# Reading a nanobody's interface with octopus dynein light chain

The target is dynein light chain from octopus: MAEPTEKKEAEQKAALPGYALVKYSDMVPEMKTETLELVIVACEKFVDNNELAARSIKEAMDKKFKGRWHVVVGEGFGFEITYELHKLLYLFFGGNLAILIWNM

The starting binder is a nanobody: QVQLQESGGGLVQAGDSLRLSCTTSGSTFSSYLFGWFRQAPGEEREFGASIGITGRTYYADSVKGRFTISRDNAKNTVYLQMNSLKAEDTAVYYCAARYAWVSPGDTRFAYWGQGTQVTVSS

Here is the predicted structure of the unmutated complex.
Amino acid sequence: MAEPTEKKEAEQKAALPGYALVKYSDMVPEMKTETLELVIVACEKFVDNNELAARSIKEAMDKKFKGRWHVVVGEGFGFEITYELHKLLYLFFGGNLAILIWNM
Amino acid sequence: QVQLQESGGGLVQAGDSLRLSCTTSGSTFSSYLFGWFRQAPGEEREFGASIGITGRTYYADSVKGRFTISRDNAKNTVYLQMNSLKAEDTAVYYCAARYAWVSPGDTRFAYWGQGTQVTVSS
Repeated sequence: MAEPTEKKEAEQKAALPGYALVKYSDMVPEMKTETLELVIVACEKFVDNNELAARSIKEAMDKKFKGRWHVVVGEGFGFEITYELHKLLYLFFGGNLAILIWNM
Repeated sequence: QVQLQESGGGLVQAGDSLRLSCTTSGSTFSSYLFGWFRQAPGEEREFGASIGITGRTYYADSVKGRFTISRDNAKNTVYLQMNSLKAEDTAVYYCAARYAWVSPGDTRFAYWGQGTQVTVSS
């Protein structure tokens, strides 16, 4: 079977803008949409700086929705948390970058 | 529910510049990622350039430095500025769009325009 050429794969990986794949959320629709927009903007702005991306998301969430939000940005982690009902979003950005957002 | 229409193609000479436009209809332009692809006769469609919701851009090596993608959210339009055109840039150029996020059960997929012909003569 033929495999993709090295050049074509590299161009596709380098060229694709990150998009978000939501794995799980119980947020109401308006909150979910606004949170996703904040996440995507932060991840596009702070490429290769997970700490700044997480800080940016948390600050925006604390301001917009009030409360104490928590954010993890990284690769290759599992989680198990207690969170306030309707205040959880878990997604992947750009394939490998996981973002976990909750209120408690 | 995005419809895309390319314009601005034509016949130019090597070394010339040309600007393509992609006008969208439908809602939520600002939540879409856009790209330009091209297809020469008898070849597979290939990636040229793309632009994210914040304006971050990506380019294929074959056009990097010569092509510039941009977006104007107020006009619902994406542009491709093509400079220093070469004969090998001859192709049908397609605008494409993809929603910036997907959820389980979401069927939003890439949308394609009908294409605009660019012909570069030597």

The site spans a target loop around A15 to Y19, a strand from A20 to K23, and a helical face from K32 to K45. At the start, the binder's CDR3 loop pairs with the strand and reaches the helix, while CDR2 sits near the target's E44. Residues are numbered sequentially along each chain, not by an antibody scheme.

Every structure and binding effect here is computed, and none has been measured. Each trial alters the reference, meaning the best design so far.

## Trial 1: R56→E

What happens when a charge in CDR2 is reversed? R56→E is predicted to diminish binding sharply. The arginine rests against the target's V47, whereas the variant has no reliable placement. With the target's E44 nearby, repulsion between acids is a plausible cause.

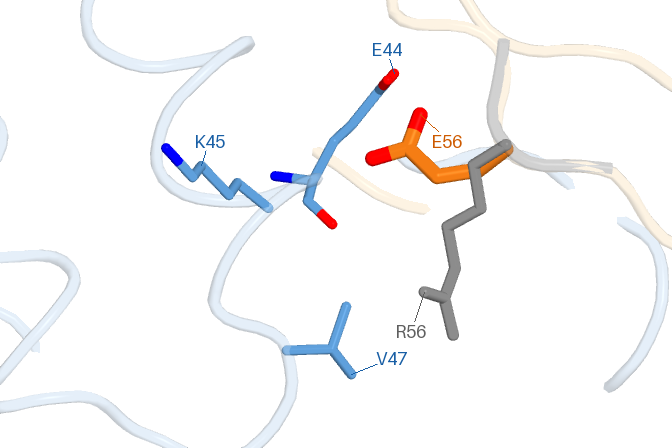
R56→E overlaid on the earlier pose near target E44, K45 and V47, with the old side chain gray, the new one orange and target residues blue. The close-ups each come from a single predicted structure, whose polar contacts are dashed; only those that persist from model to model count as bonds in the text.

## Trial 2: V102→P

Can proline replace a valine in CDR3? A large loss of binding is predicted for V102→P. The valine touches the target's Y19 and L21 and forms backbone hydrogen bonds with A20 and V22. Proline lacks a backbone NH, so it probably breaks this pairing, and no convincing complex emerges.

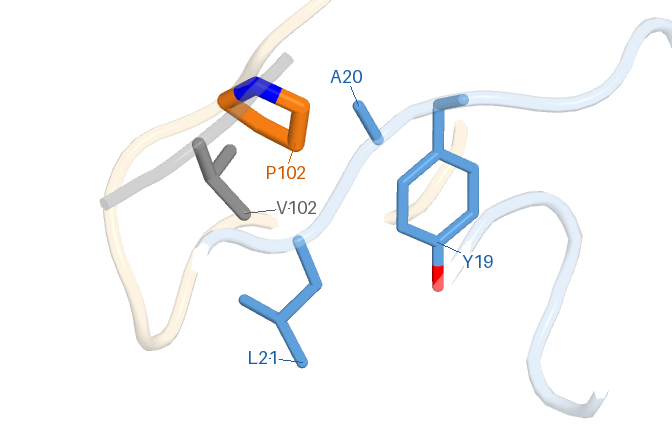
V102→P beside target Y19, A20 and L21.

## Trial 3: L33→F

Does an aromatic ring suit this CDR1 position? L33→F is predicted to diminish binding. Leucine lies against the target's P17, but with phenylalanine the binder's position becomes uncertain. The larger, stiffer side chain may fit this loop less easily.

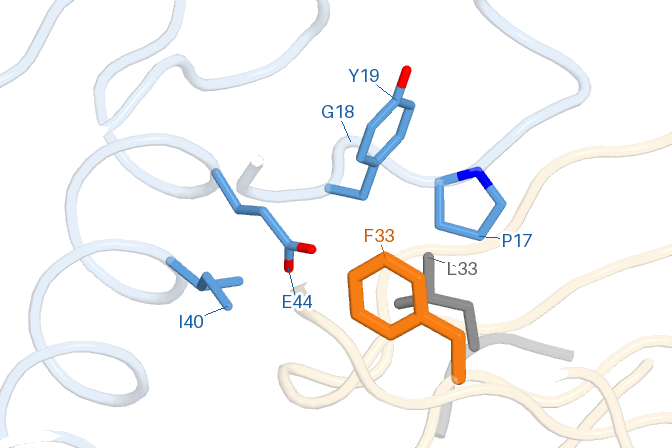
L33→F with target P17, G18, Y19, I40 and E44.

## Trial 4: W101→Y

Can one aromatic residue stand in for another in CDR3? With W101→Y, predicted binding falls steeply. Tryptophan nestles between the target's strand at A20 and its helix at T33, L36, E37 and I40. Tyrosine yields no dependable pose, perhaps because its smaller ring cannot fill that space.

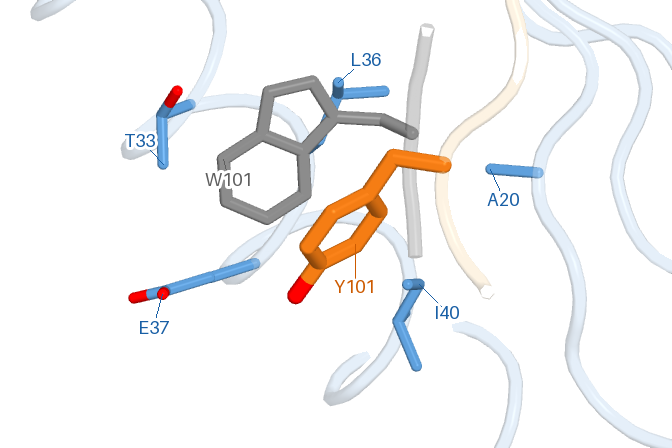
W101→Y among target A20, T33, L36, E37 and I40.

## Trial 5: R108→L

What if a CDR3 arginine becomes hydrophobic? R108→L is predicted to boost binding greatly. Arginine makes no lasting contact, while leucine settles against the target's K13 and Y19. It probably buries nonpolar surface and removes a positive charge from the lysine's neighborhood.

Elsewhere, binder R56 gains contact with target E44, while binder L33 and F47 leave target P17 and A15, respectively. This design becomes the reference.

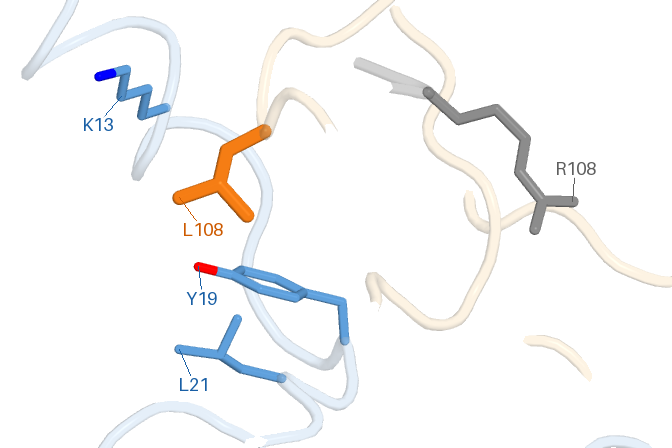
R108→L near target K13, Y19 and L21, with the old binder overlaid on the new pose.

## Trial 6: G52→L

How does a side chain fare in place of a CDR2 glycine? G52→L is predicted to diminish binding severely. Glycine only grazes the target's E44, and leucine presses against it. Binder R56 trades its packing on E44 for a hydrogen bond to that residue's backbone, but binder I53 loses its own backbone hydrogen bond to E44. The added bulk seems to disturb the loop's fit.

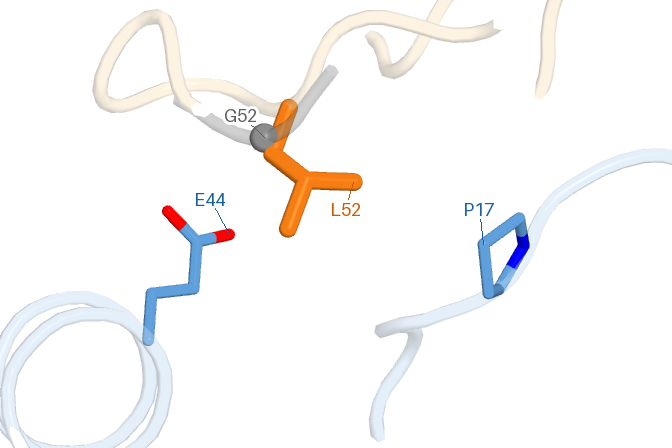
G52→L beside target P17 and E44.

## Trial 7: L108→E and F109→W

What do an acid and a larger ring do together in CDR3? L108→E with F109→W brings a large predicted drop in binding. In the reference, L108 meets the target's K13 and Y19, and F109 meets its E9. The variant cannot be placed with confidence. Losing leucine's nonpolar contact could explain this, but the two changes cannot be separated.

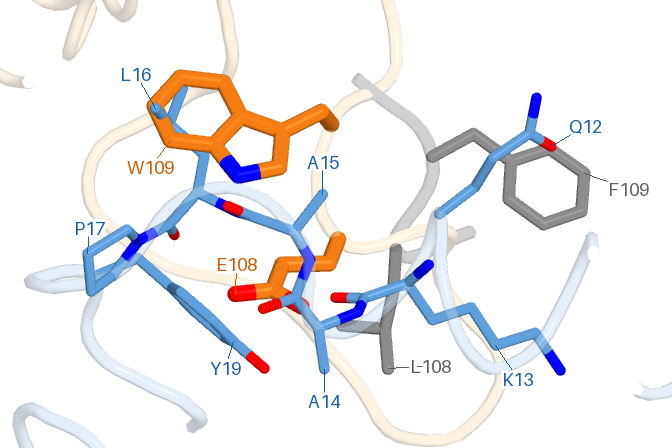
L108→E and F109→W overlaid on the earlier pose, near target Q12 to P17 and Y19.

## Trial 8: A110→F

How does a ring fare near the end of CDR3? A110→F is predicted to diminish binding. Alanine just brushes the target's Q12, and phenylalanine reaches L16. A new hydrophobic contact might look helpful, and the contacts do not explain the decline.

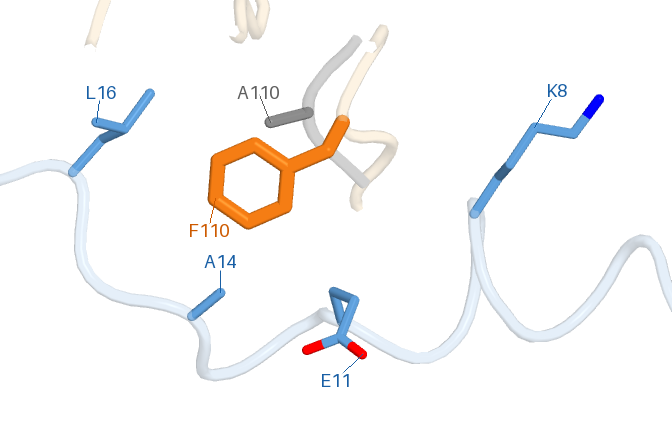
A110→F with target K8, E11, A14 and L16.

## Trial 9: G55→R

What does an extra positive charge in CDR2 do? Predicted binding diminishes with G55→R. Both residues make only glancing contact with the target's E44, so arginine gains no salt bridge. The contacts leave the loss unexplained, though the loop may need glycine's backbone freedom.

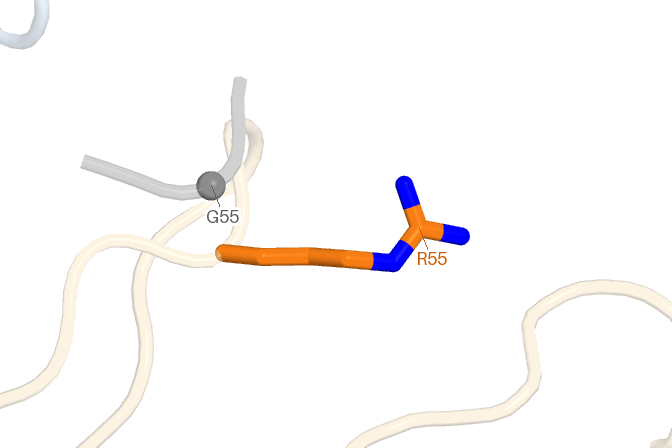
G55→R, with no target residue close enough to be drawn.

## Trial 10: W101→Y

How does this aromatic swap behave with L108 in the binder? W101→Y is again predicted to diminish binding greatly. The reference tryptophan still touches the target's A20, T33, L36, E37 and I40, and tyrosine again leaves the pose unresolved. The gain at position 108 apparently cannot compensate.

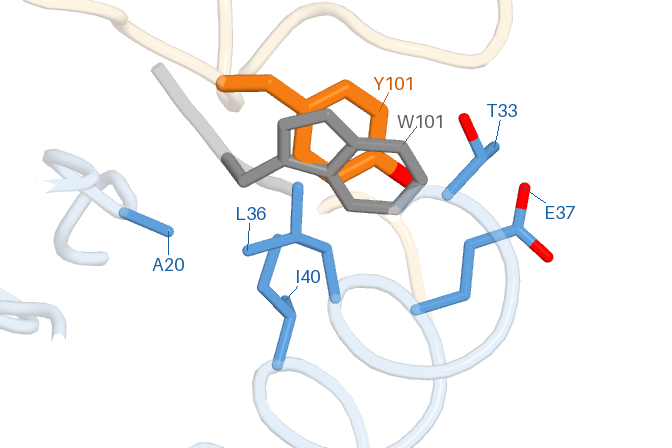
W101→Y surrounded by target A20, T33, L36, E37 and I40.

## Trial 11: T54→S and S103→L

What follows from trimming a CDR2 residue while enlarging one in CDR3? Together, T54→S and S103→L are predicted to boost binding. Serine keeps threonine's contacts with the target's V41 and E44, including the backbone and side-chain hydrogen bonds to E44. Position 103 exchanges a hydrogen bond to target K32 for nonpolar contact with V22.

Binder R56 also gains a hydrogen bond to the backbone of target E44, and binder W112 reaches target A15. Neither change can be credited alone, and both enter the reference.

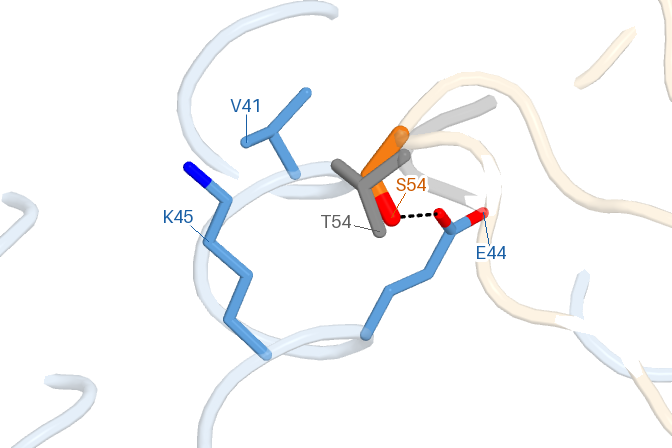
T54→S beside target V41, E44 and K45.

## Trial 12: P104→D

Does aspartate suit the place of a CDR3 proline? P104→D is predicted to diminish binding. Proline leans on the target's V22, while aspartate forms a backbone hydrogen bond with V22 and a salt bridge with K23.

The pose shifts, however. Binder L33 moves from target Y19 to P17, binder F47 replaces F37 at target A15, and binder I53 gains target E37 while R56 stops packing against target E44. Proline's rigidity may be worth more than the new polar bonds.

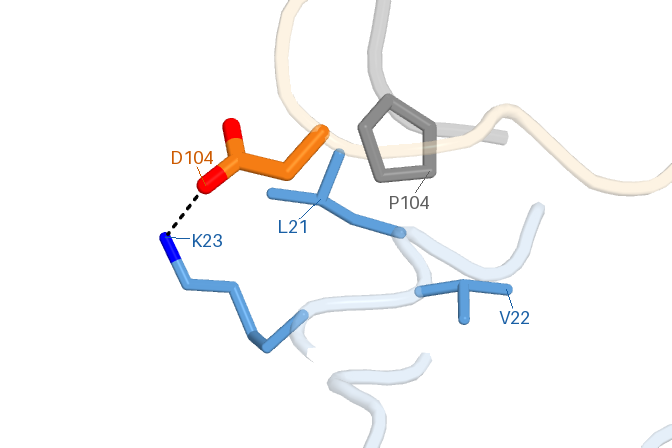
P104→D next to target L21, V22 and K23.

## Trial 13: R56→D and Y99→H

How do an acid in CDR2 and a histidine in CDR3 combine? The prediction for R56→D with Y99→H is greatly diminished binding. R56 hydrogen-bonds to the backbone of target E44 and lies against E44 and V47, whereas Y99 only skims target Y19. No trustworthy pose remains. This echoes R56→E and suggests an acid is unwelcome here, although histidine may contribute.

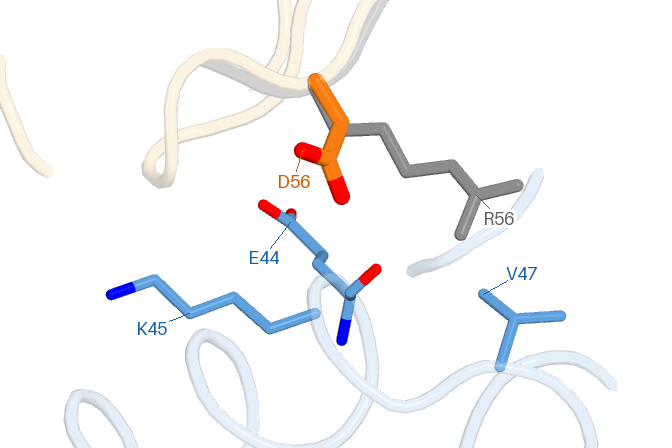
R56→D overlaid on the earlier pose near target E44, K45 and V47.

## Trial 14: S54→L

Can leucine take over from a CDR2 serine? S54→L is predicted to diminish binding markedly. Leucine retains contact with the target's V41 and E44 and the backbone hydrogen bond to E44, but loses the side-chain bond. Binder Y58 gains target P17, while binder I53 and V102 lose target V41 and Y19, respectively. The hydroxyl shared by serine and threonine probably matters, as may their small size.

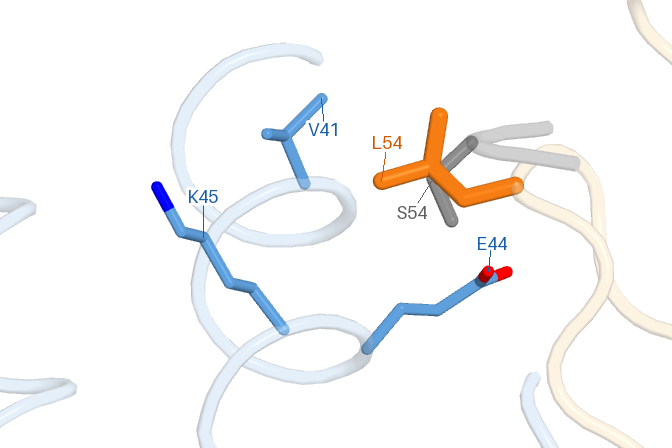
S54→L with target V41, E44 and K45.

## Trial 15: A96→V

What does a little more bulk at the base of CDR3 do? A96→V leaves predicted binding about the same. Valine makes fuller contact with the target's L16 than alanine does, but binder F37 loses L16 and binder W112 loses target A15. These effects may cancel, and the reference keeps alanine.

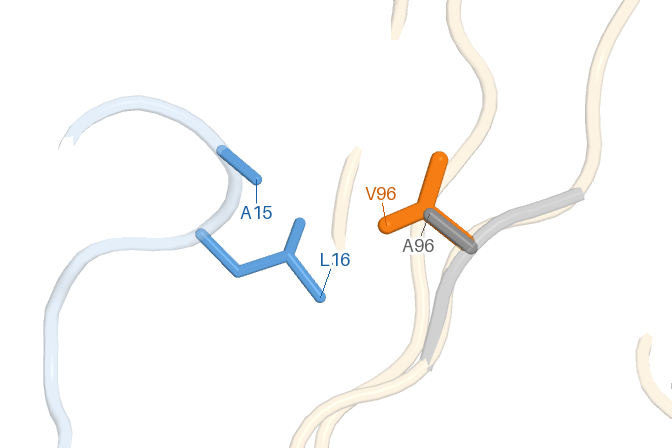
A96→V near target A15 and L16.

## Trial 16: A100→E

How does glutamate fare in the middle of CDR3? Binding is predicted to diminish drastically with A100→E. Alanine forms a backbone hydrogen bond with the target's A20, and the variant finds no credible pose. A long, charged side chain may be hard to accommodate where the backbones come so close.

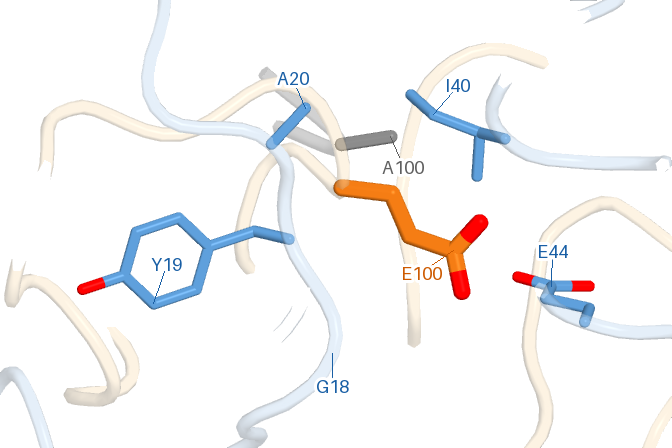
A100→E overlaid on the earlier pose near target G18, Y19, A20, I40 and E44.

## Trial 17: S31→R

What does arginine do in CDR1? S31→R is predicted to boost binding. Serine hydrogen-bonds to the target's E37, while arginine lies along that glutamate and forms a salt bridge with it. Binder L33 also gains contact with target L16 and G18. Charge pairing is a likely source of the gain, and R31 joins the reference.

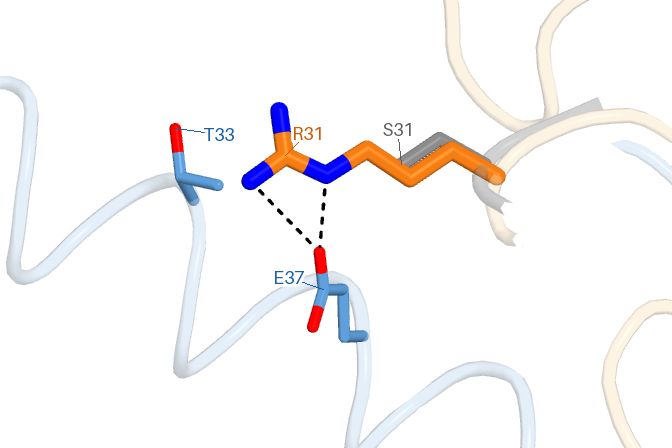
S31→R beside target T33 and E37.

## Trial 18: L33→F

How does phenylalanine fare here in the current reference? L33→F is once more predicted to diminish binding. Leucine touches the target's L16, G18 and Y19. Phenylalanine gives up L16 and adds P17 and I40, while binder F47 and Y58 pick up target A15 and P17, respectively.

Yet binder R98 loses its hydrogen bonds to the backbone of target Q12, A15 and L16. The ring may displace this stretch of the target, at a cost that extra packing does not repay.

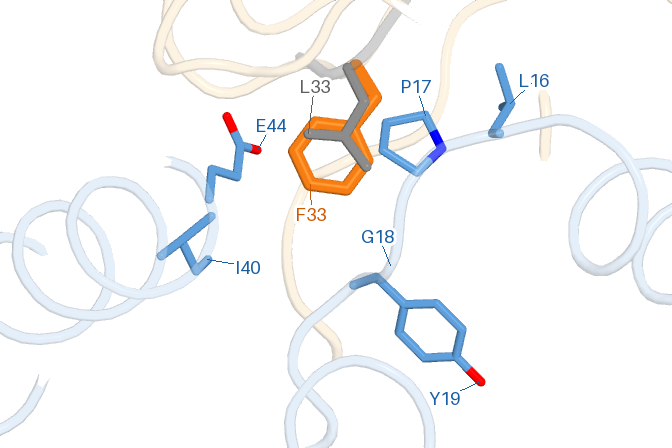
L33→F with target L16 to Y19, I40 and E44.

## Trial 19: F34→N

What if a CDR1 ring becomes small and polar? Predicted binding is essentially unchanged by F34→N. Either residue has only marginal contact with the target's L16, so this side chain seems to add little to the interface. The reference keeps phenylalanine.

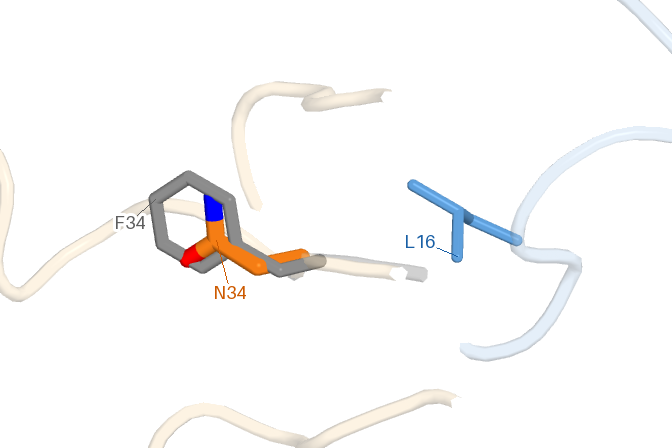
F34→N near target L16.

## What this target wants from a binder

The best design comes from trial 17 and carries S31→R, T54→S, S103→L and R108→L. It is predicted to bind far better than the start, with a confidently modelled interface.

Its sequence is: QVQLQESGGGLVQAGDSLRLSCTTSGSTFSRYLFGWFRQAPGEEREFGASIGISGRTYYADSVKGRFTISRDNAKNTVYLQMNSLKAEDTAVYYCAARYAWVLPGDTLFAYWGQGTQVTVSS

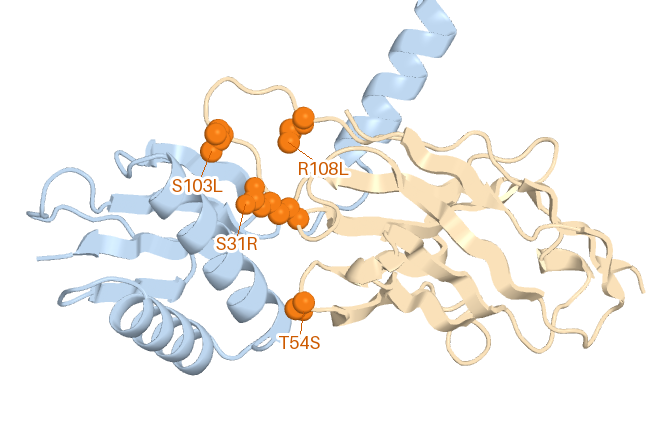
The final complex, with the target pale blue, the binder pale orange and side chains that differ from the start as orange spheres.

The predictions favor a CDR3 that pairs its backbone with the target's A20 and V22. That means a small residue at binder position 100, an available backbone NH at 102 and proline at 104. Binder W101 supplies a large ring between strand and helix, and L108 supplies nonpolar contact with target Y19. Binder L103 covers target V22, though it is tested only alongside S54.

Along the helix, the predictions favor arginine at binder position 31, facing target E37. Near target E44 they favor a small hydroxyl side chain at binder position 54, arginine at 56 and glycine at 52 and 55. Leucine at binder position 33 fits the target's loop and lets binder R98 hydrogen-bond to its backbone.

The changes to avoid are acids at binder positions 56, 100 and 104, tyrosine at 101, proline at 102, leucine at 52 or 54, arginine at 55 and phenylalanine at 33 or 110. In these predictions, a new contact is seldom worth disturbing the hydrogen bonds and packing already in place.